# Side-chain substitutions in a minibinder against a DUF1311 protein

A phenylalanine on a loop marks this site on the target, a DUF1311 domain-containing protein from Pseudomonadaceae. The site also offers tyrosines, arginines and acidic residues to the binder, a helical minibinder of 82 residues.

Target sequence: MKHSAGKILFAAPLILNFSICESANREGCAANESLYFSCITSRAESIRLCGAKNLPISGSAHLTYGGKVINSEKSISKPDLKYNWYSRFQTEYLRVKFLTKEISYTLYRDYDQSISKNYKYGVIEKKEGSEVSTPCEKIYKDNLTEFIKDVTCDNEDALGCRF

Starting binder sequence: NQQEQQQRRRLRQQVRRLLREVQEFIARQQQQGNNNKRIRKFQRQLRLQEKNFRLVVQGNAGPEDSQEVLEDLREIYRERRQ

Folding the sequences together gives this model.
């Protein structure tokens, strides 16, 4: 049965709360998405990773960084979204990579006890010949281990995907 | 005890030998003009294992960690042929 009323979406009460519907997810993601990562930088800028729950292969993911929204391509394999996870001894390096045509955006989680007992997080924006790192100051959510279960491994990176 | 210490020494010797073999492979490739993405990846992998081995030698790692480093190096060495 076809229902054009469903596309109205605003049912009168919801139109009155338009901004609430767009932010109905208290975690800053779309209503049908989960928040997998959230932090704030020293400049009070938010970094967030949102992704679909139920269709991880066919779903999309969004990295909010520096006022930008970087989307993965919708594809069966998600060729523009890759991960790495290296864990040995007292070190752990995790990467979530959004690969565009000109720029790569890497959300990183680093632990190296020989340097610090604290995890370090941030985004590395890399363009040919240049690299900018934006570290997180405070972490509100880290569910990256769950996120990467449905992401393709970057086999060209030395870190590998050893889980 | 002395047997456990001897086994650790033997494993560390095996790790050192394989680190050297991987390093020599990389050096030969670079000497032949093959310093592409693949070879640079092997070099980064080698540096990761050199760090792991320092942690093992410093005693910051568990008793089985020399074997883990050795197994990782064997994988790198196997992959060199691809």
């Amino acid at each position: 049965m076809k229902h054009s009323a469903g596309k109205i979406l605003f049912a009168a009460p919801l139109i009155l709360n338009f901004s609430i519907c767009e932010s109905a997810n208290r975690e800053g993601c779309a209503a049908n998405e989960s928040l997998y990562f959230s932090c704030i930088t020293s400049r009070a800028e938010s970094i967030r990773l949102c992704g679909a729950k139920n269709l991880p292969i066919s779903g999309s993911a969004h990295l909010t960084y520096g006022g930008k929204v970087i989307n993965s391509e919708k594809s069966i394999s998600k060729p523009d979204l890759k991960y790495n996870w290296y864990s040995r001894f007292q070190t752990e390096y995790l990467r979530v990579k959004f690969l565009t045509k000109e720029i790569s955006y890497t959300l990183y989680r680093d632990y190296d006890q020989s340097i610090s007992k604290n995890y370090k997080y941030g985004v590395i924006e890399k363009k040919e010949g240049s690299e900018v790192s934006t570290p997180c100051e405070k972490i509100y959510k880290d569910n990256l281990t769950e996120f990467i279960k449905d992401v393709t491994c970057d086999n060209e990176d030395a870190l590998g995907c050893r889980f | 005890n002395q047997q456990e210490q001897q086994q650790r020494r033997r494993l560390r010797q095996q790790v050192r030998r394989l680190l050297r073999e991987v390093q020599e492979f990389i050096a030969r490739q670079q000497q032949q003009g093959n310093n592409n993405k693949r070879i640079r990846k092997f070099q980064r992998q080698l540096r990761l294992q050199e760090k792991n081995f320092r942690l093992v030698v410093q005693g910051n790692a568990g008793p089985e960690d020399s074997q883990e480093v050795l197994e990782d190096l064997r994988e790198i060495y196997r992959e060199r042929r691809q």

Every structure and outcome described here is computed, and none has been measured.

In the starting model, that phenylalanine, target Phe89, touches binder Asn52 and Val56 on helix 2 and Asp65 and Val69 on helix 3. Helix 2 also reaches target Tyr86, Asp112 and the loop around Ala158, while acidic residues on helix 3 face target Arg88 and Arg162. Each mutant is made from and compared with the current lead, which at first is the starting design.

Mutant 1. K41D+A61L gives a large predicted loss. In the current lead, binder Lys41 on helix 2 hydrogen-bonds to the backbone of target Asn155 and lies against Glu156 and Ala158, while binder Ala61, in a loop, makes no stable contact. The mutant has no reliable bound model. Aspartate may be repelled by the acidic target loop, but the two substitutions cannot be separated.

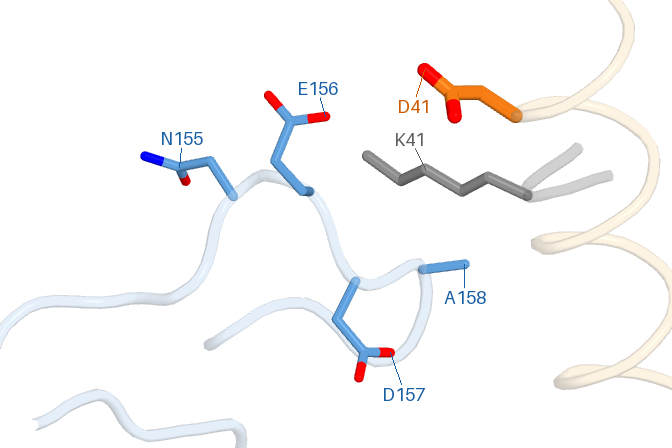
K41D beside target Asn155, Glu156, Asp157 and Ala158, with the old side chain gray, the new one orange and target residues blue. The close-ups each come from a single predicted structure, whose polar contacts are dashed; some don't hold up in repeat predictions, and the text doesn't count them.

Mutant 2. K41Y is a much poorer predicted binder. Its placement on the target is uncertain, even though no negative charge is added. A rigid, neutral ring probably cannot replace a flexible lysine that donates a hydrogen bond to the backbone of target Asn155.

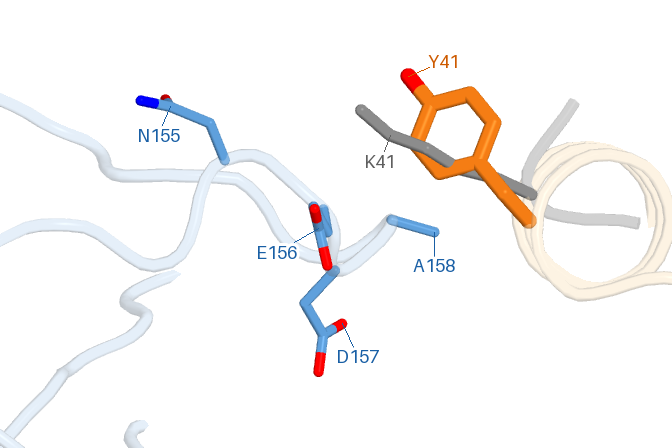
K41Y with the target loop from Asn155 to Ala158.

Mutant 3. With D65H+D72G, predicted affinity decreases sharply. On helix 3, binder Asp65 rests against target Phe89 and binder Asp72 forms salt bridges with target Arg88 and Arg162; the mutant yields no dependable complex. Glycine removes that charge and tends to loosen helices, though the histidine could also contribute.

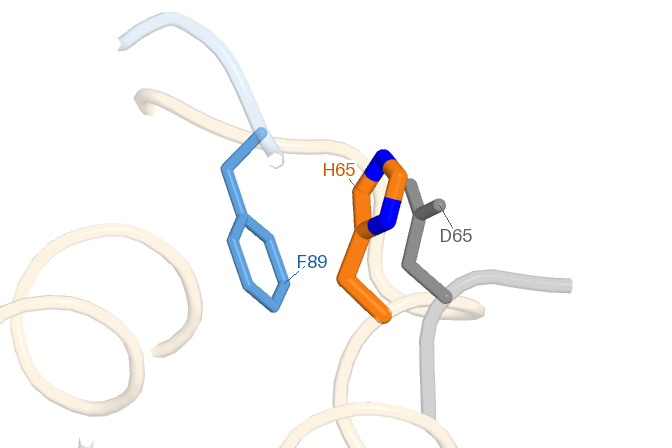
D65H next to target Phe89.

Mutant 4. K51R+D65Y is a poorer predicted binder. It alters the salt bridge from binder Lys51, on helix 2, to target Asp112, along with the Asp65 contact with target Phe89. Arginine keeps the charge but changes its geometry, and tyrosine adds bulk. Without a trustworthy bound model, neither can be singled out.

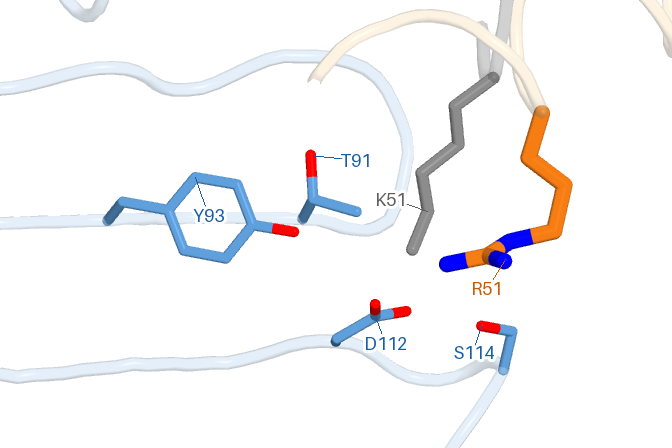
K51R, laid onto the current lead's pose, with target Thr91, Tyr93, Asp112 and Ser114.

Mutant 5. D65N+D72Q brings a large predicted loss. Both helix 3 acids become neutral amides, and the binder's position becomes unclear. Amides can hydrogen-bond but cannot form salt bridges, so lost pairing with target Arg88 and Arg162 is a plausible cause, although the change beside target Phe89 may matter too.

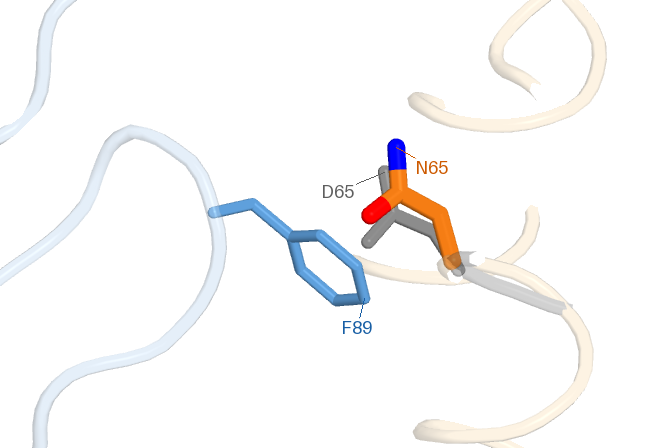
D65N, superimposed on the current lead's pose, beside target Phe89.

Mutant 6. For A61F+D72N, predicted affinity falls steeply. A large ring enters the binder loop where alanine has no steady partner, the charge facing target Arg88 and Arg162 disappears, and no convincing complex emerges. Mutants 3, 5 and 6 all remove Asp72, which suggests that it matters, but each also carries another substitution.

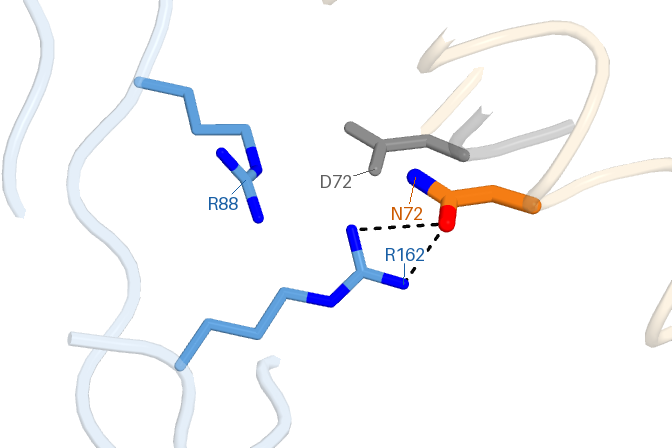
D72N with target Arg88 and Arg162.

Mutant 7. K51N on its own makes a far poorer predicted binder. Asparagine is short and neutral, so it cannot reproduce the lysine's salt bridge to target Asp112. The mutant's contacts are unresolved, but loss of that pairing is the likely explanation.

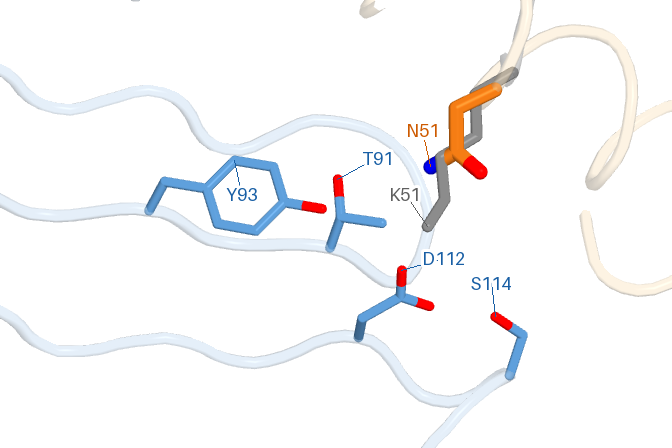
K51N among target Thr91, Tyr93, Asp112 and Ser114.

Mutant 8. V56F+D65T produces a large predicted loss. Both original residues touch target Phe89, from different helices, and the mutant has no well-defined binding mode. Phenylalanine might crowd the target ring, or the branched threonine might suit helix 3 poorly.

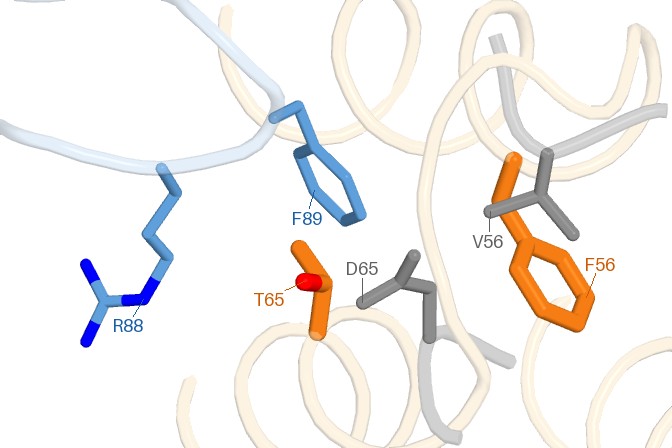
V56F+D65T with target Arg88 and Phe89.

Mutant 9. With L55V, predicted affinity decreases. Binder Leu55 on helix 2 only grazes target Phe89, and the mutant cannot be placed reliably, so contacts explain little here. Valine's weaker preference for helices is one possibility.

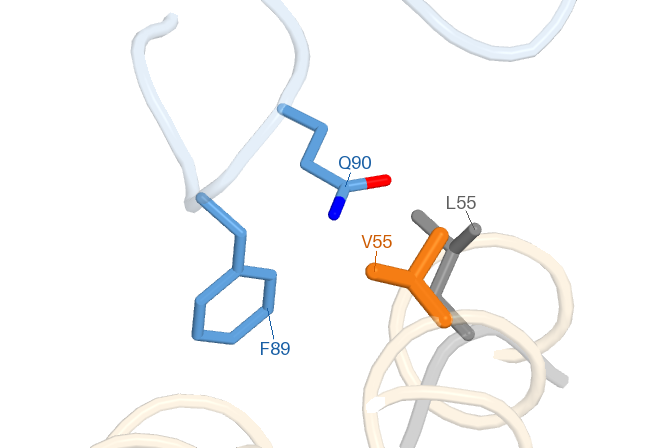
L55V near target Phe89 and Gln90.

Mutant 10. K51Q is a much poorer predicted binder. Glutamine reaches farther than asparagine, yet it also leaves the complex ill-defined. The two results suggest that target Asp112 needs a positively charged partner and that a polar one is not enough.

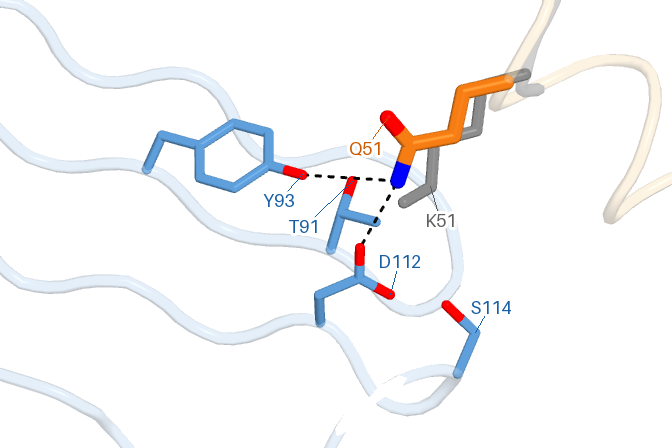
K51Q with target Thr91, Tyr93, Asp112 and Ser114.

Mutant 11. L48E+E68R lowers predicted affinity greatly. In the current lead, binder Leu48 on helix 2 sits against target Tyr86, and binder Glu68 on helix 3 pairs with target Arg88. The mutant, whose bound arrangement is uncertain, puts a charge at the nonpolar contact and reverses the charge facing the arginine. This pair alone cannot show which matters.

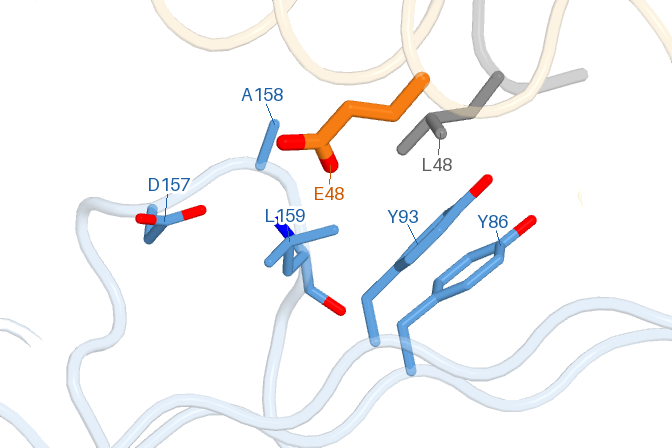
L48E, laid onto the current lead's pose, with target Tyr86, Tyr93, Asp157, Ala158 and Leu159.

Mutant 12. N60E leaves predicted affinity about the same. Binder Asn60, in the loop between helices 2 and 3, hydrogen-bonds through its backbone to target Gln90, and glutamate also hydrogen-bonds to Gln90. One polar contact seems to stand in for another, and the substitution is not kept.

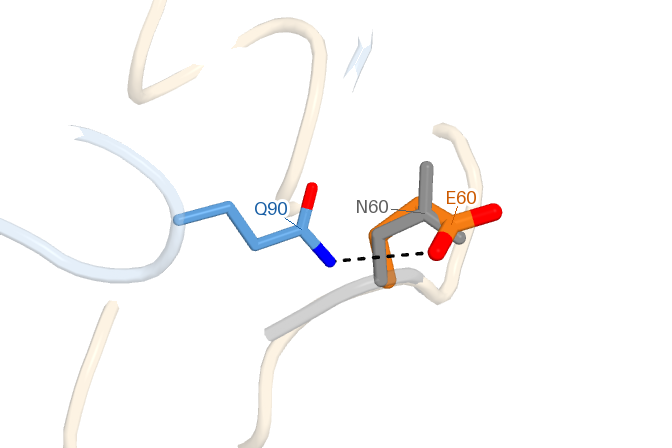
N60E beside target Gln90.

Mutant 13. E68K is a better predicted binder and becomes the current lead. The salt bridge to target Arg88 is lost, and the lysine lies against that arginine instead. These contacts do not readily explain the gain, though lysine's long carbon chain may offer useful packing. A modelled salt bridge can therefore be dispensable.

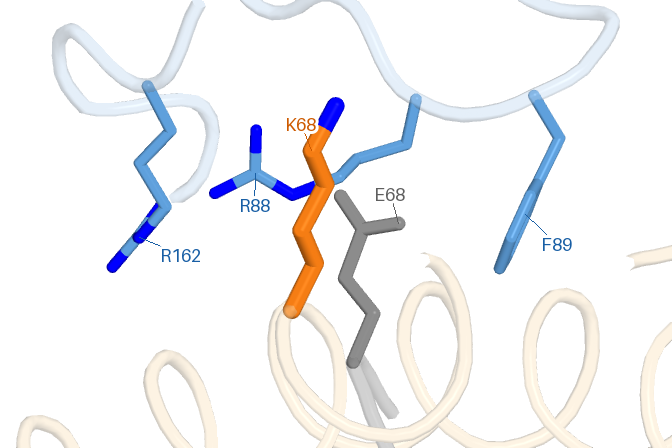
E68K with target Arg88, Phe89 and Arg162.

Mutant 14. L48Q causes a large predicted loss. A polar amide replaces the leucine against target Tyr86, and the binder no longer settles into a clear position. The site appears to need a hydrophobic side chain here, which would also fit the loss in mutant 11.

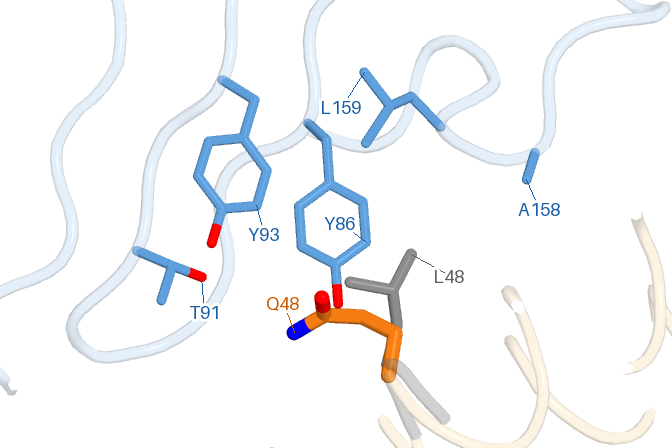
L48Q, overlaid on the current lead's pose, with target Tyr86, Thr91, Tyr93, Ala158 and Leu159.

Mutant 15. K41R+R44K is roughly neutral for predicted affinity. Binder Arg41 gives up the hydrogen bond to target Asn155 but touches Asp157 as well as Glu156 and Ala158. Binder Lys44, a turn along helix 2, rests on target Ala158, which the original arginine also reaches. Retaining positive charge near this acidic loop may explain the tolerance. Neither substitution is carried forward.

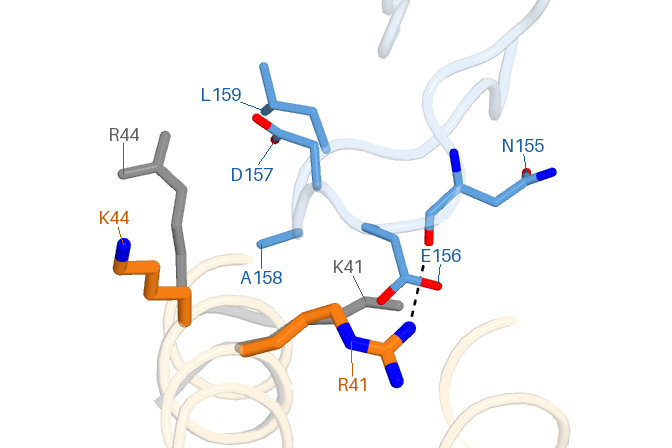
K41R+R44K along the target loop from Asn155 to Leu159.

Mutant 16. With Q49K, predicted affinity drops sharply. Binder Gln49 on helix 2 only brushes target Tyr86, and the mutant gives no reliable complex, so the contacts leave the loss unexplained. Repulsion from target Arg162 is conceivable.

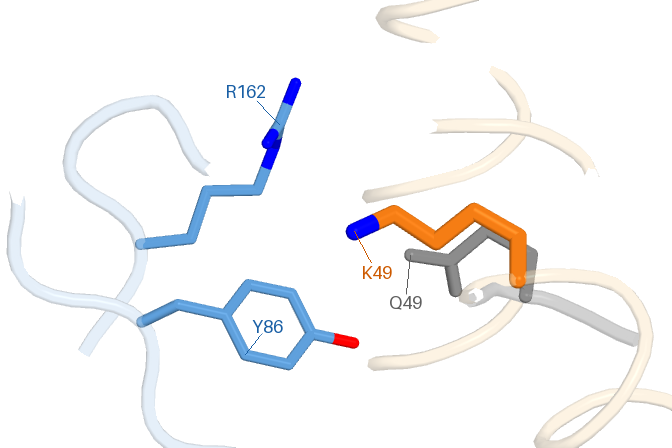
Q49K, laid onto the current lead's pose, with target Tyr86 and Arg162.

Mutant 17. V56I yields a predicted gain and joins E68K in the current lead. Both valine and isoleucine at this helix 2 position contact target Phe89. The extra carbon probably fills the space beside the ring more snugly, without the bulk of the phenylalanine in mutant 8.

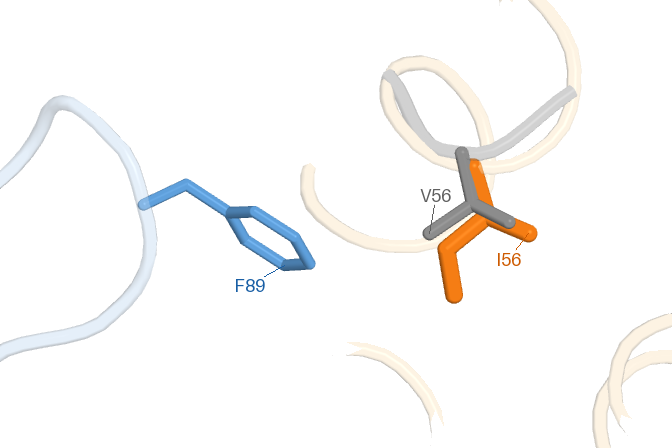
V56I beside target Phe89.

Mutant 18. With R44L+N52Q, predicted affinity increases, and both helix 2 substitutions are kept. Binder Leu44 contacts target Ala158, as the arginine does. Binder Asn52 hydrogen-bonds to target Tyr86 and touches Phe89, whereas Gln52 hydrogen-bonds to target Thr91 and the Phe89 backbone and lies against Arg88 and Phe89. Elsewhere, binder Leu48 gains contact with target Leu159, and binder Val69 leaves target Phe89. Glutamine's longer reach may help, but its effect is not separated from that of R44L.

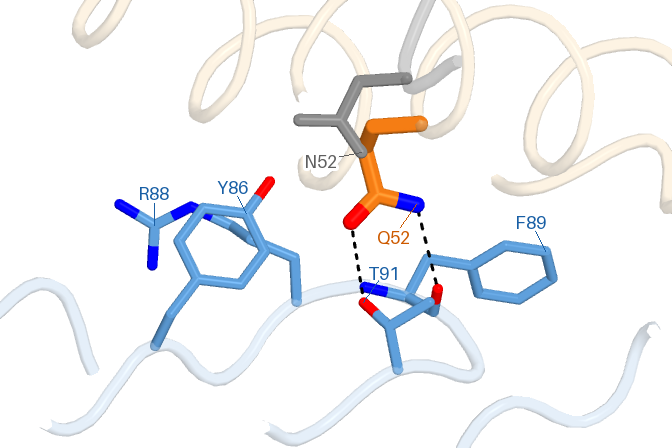
N52Q with target Tyr86, Arg88, Phe89 and Thr91.

The best design overall carries R44L+N52Q+V56I+E68K. It is a far better predicted binder than the starting design, and its interface is modelled with confidence.

Final binder sequence: NQQEQQQRRRLRQQVRRLLREVQEFIARQQQQGNNNKRIRKFQLQLRLQEKQFRLIVQGNAGPEDSQKVLEDLREIYRERRQ

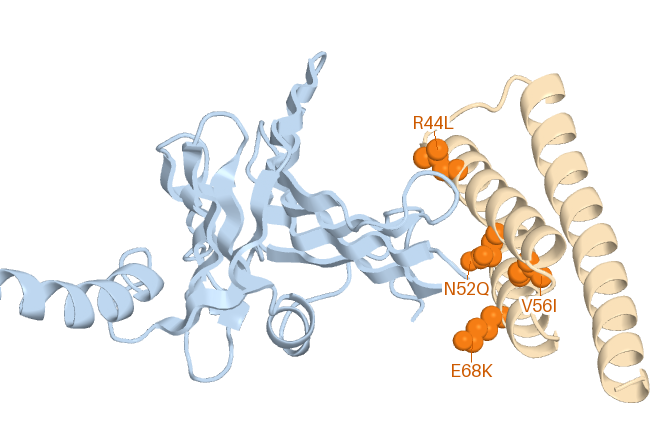
The final complex, with the target pale blue, the binder pale orange and side chains that differ from the start as orange spheres.

Against this target, the predictions favor nonpolar packing from helix 2: leucine at binder position 48 against target Tyr86, Tyr93 and Leu159, and isoleucine at 56 against target Phe89, which binder Ala61 and Asp65 also touch. Glutamine at 52, bonding to target Thr91 and the Phe89 backbone, is favored together with leucine at 44 over target Ala158.

Around these, the predictions favor specific charges: a long basic side chain at binder position 41 by the acidic target loop, lysine at 51 for target Asp112, and probably aspartate at 72 for target Arg88 and Arg162. At 68 they prefer lysine to glutamate, despite the neighbouring target arginine, while 60 accepts asparagine or glutamate. They disfavor tyrosine at 41, neutral amides at 51, a polar residue at 48, lysine at 49 and valine at 55, even though the original residues at those last two positions hardly reach the target.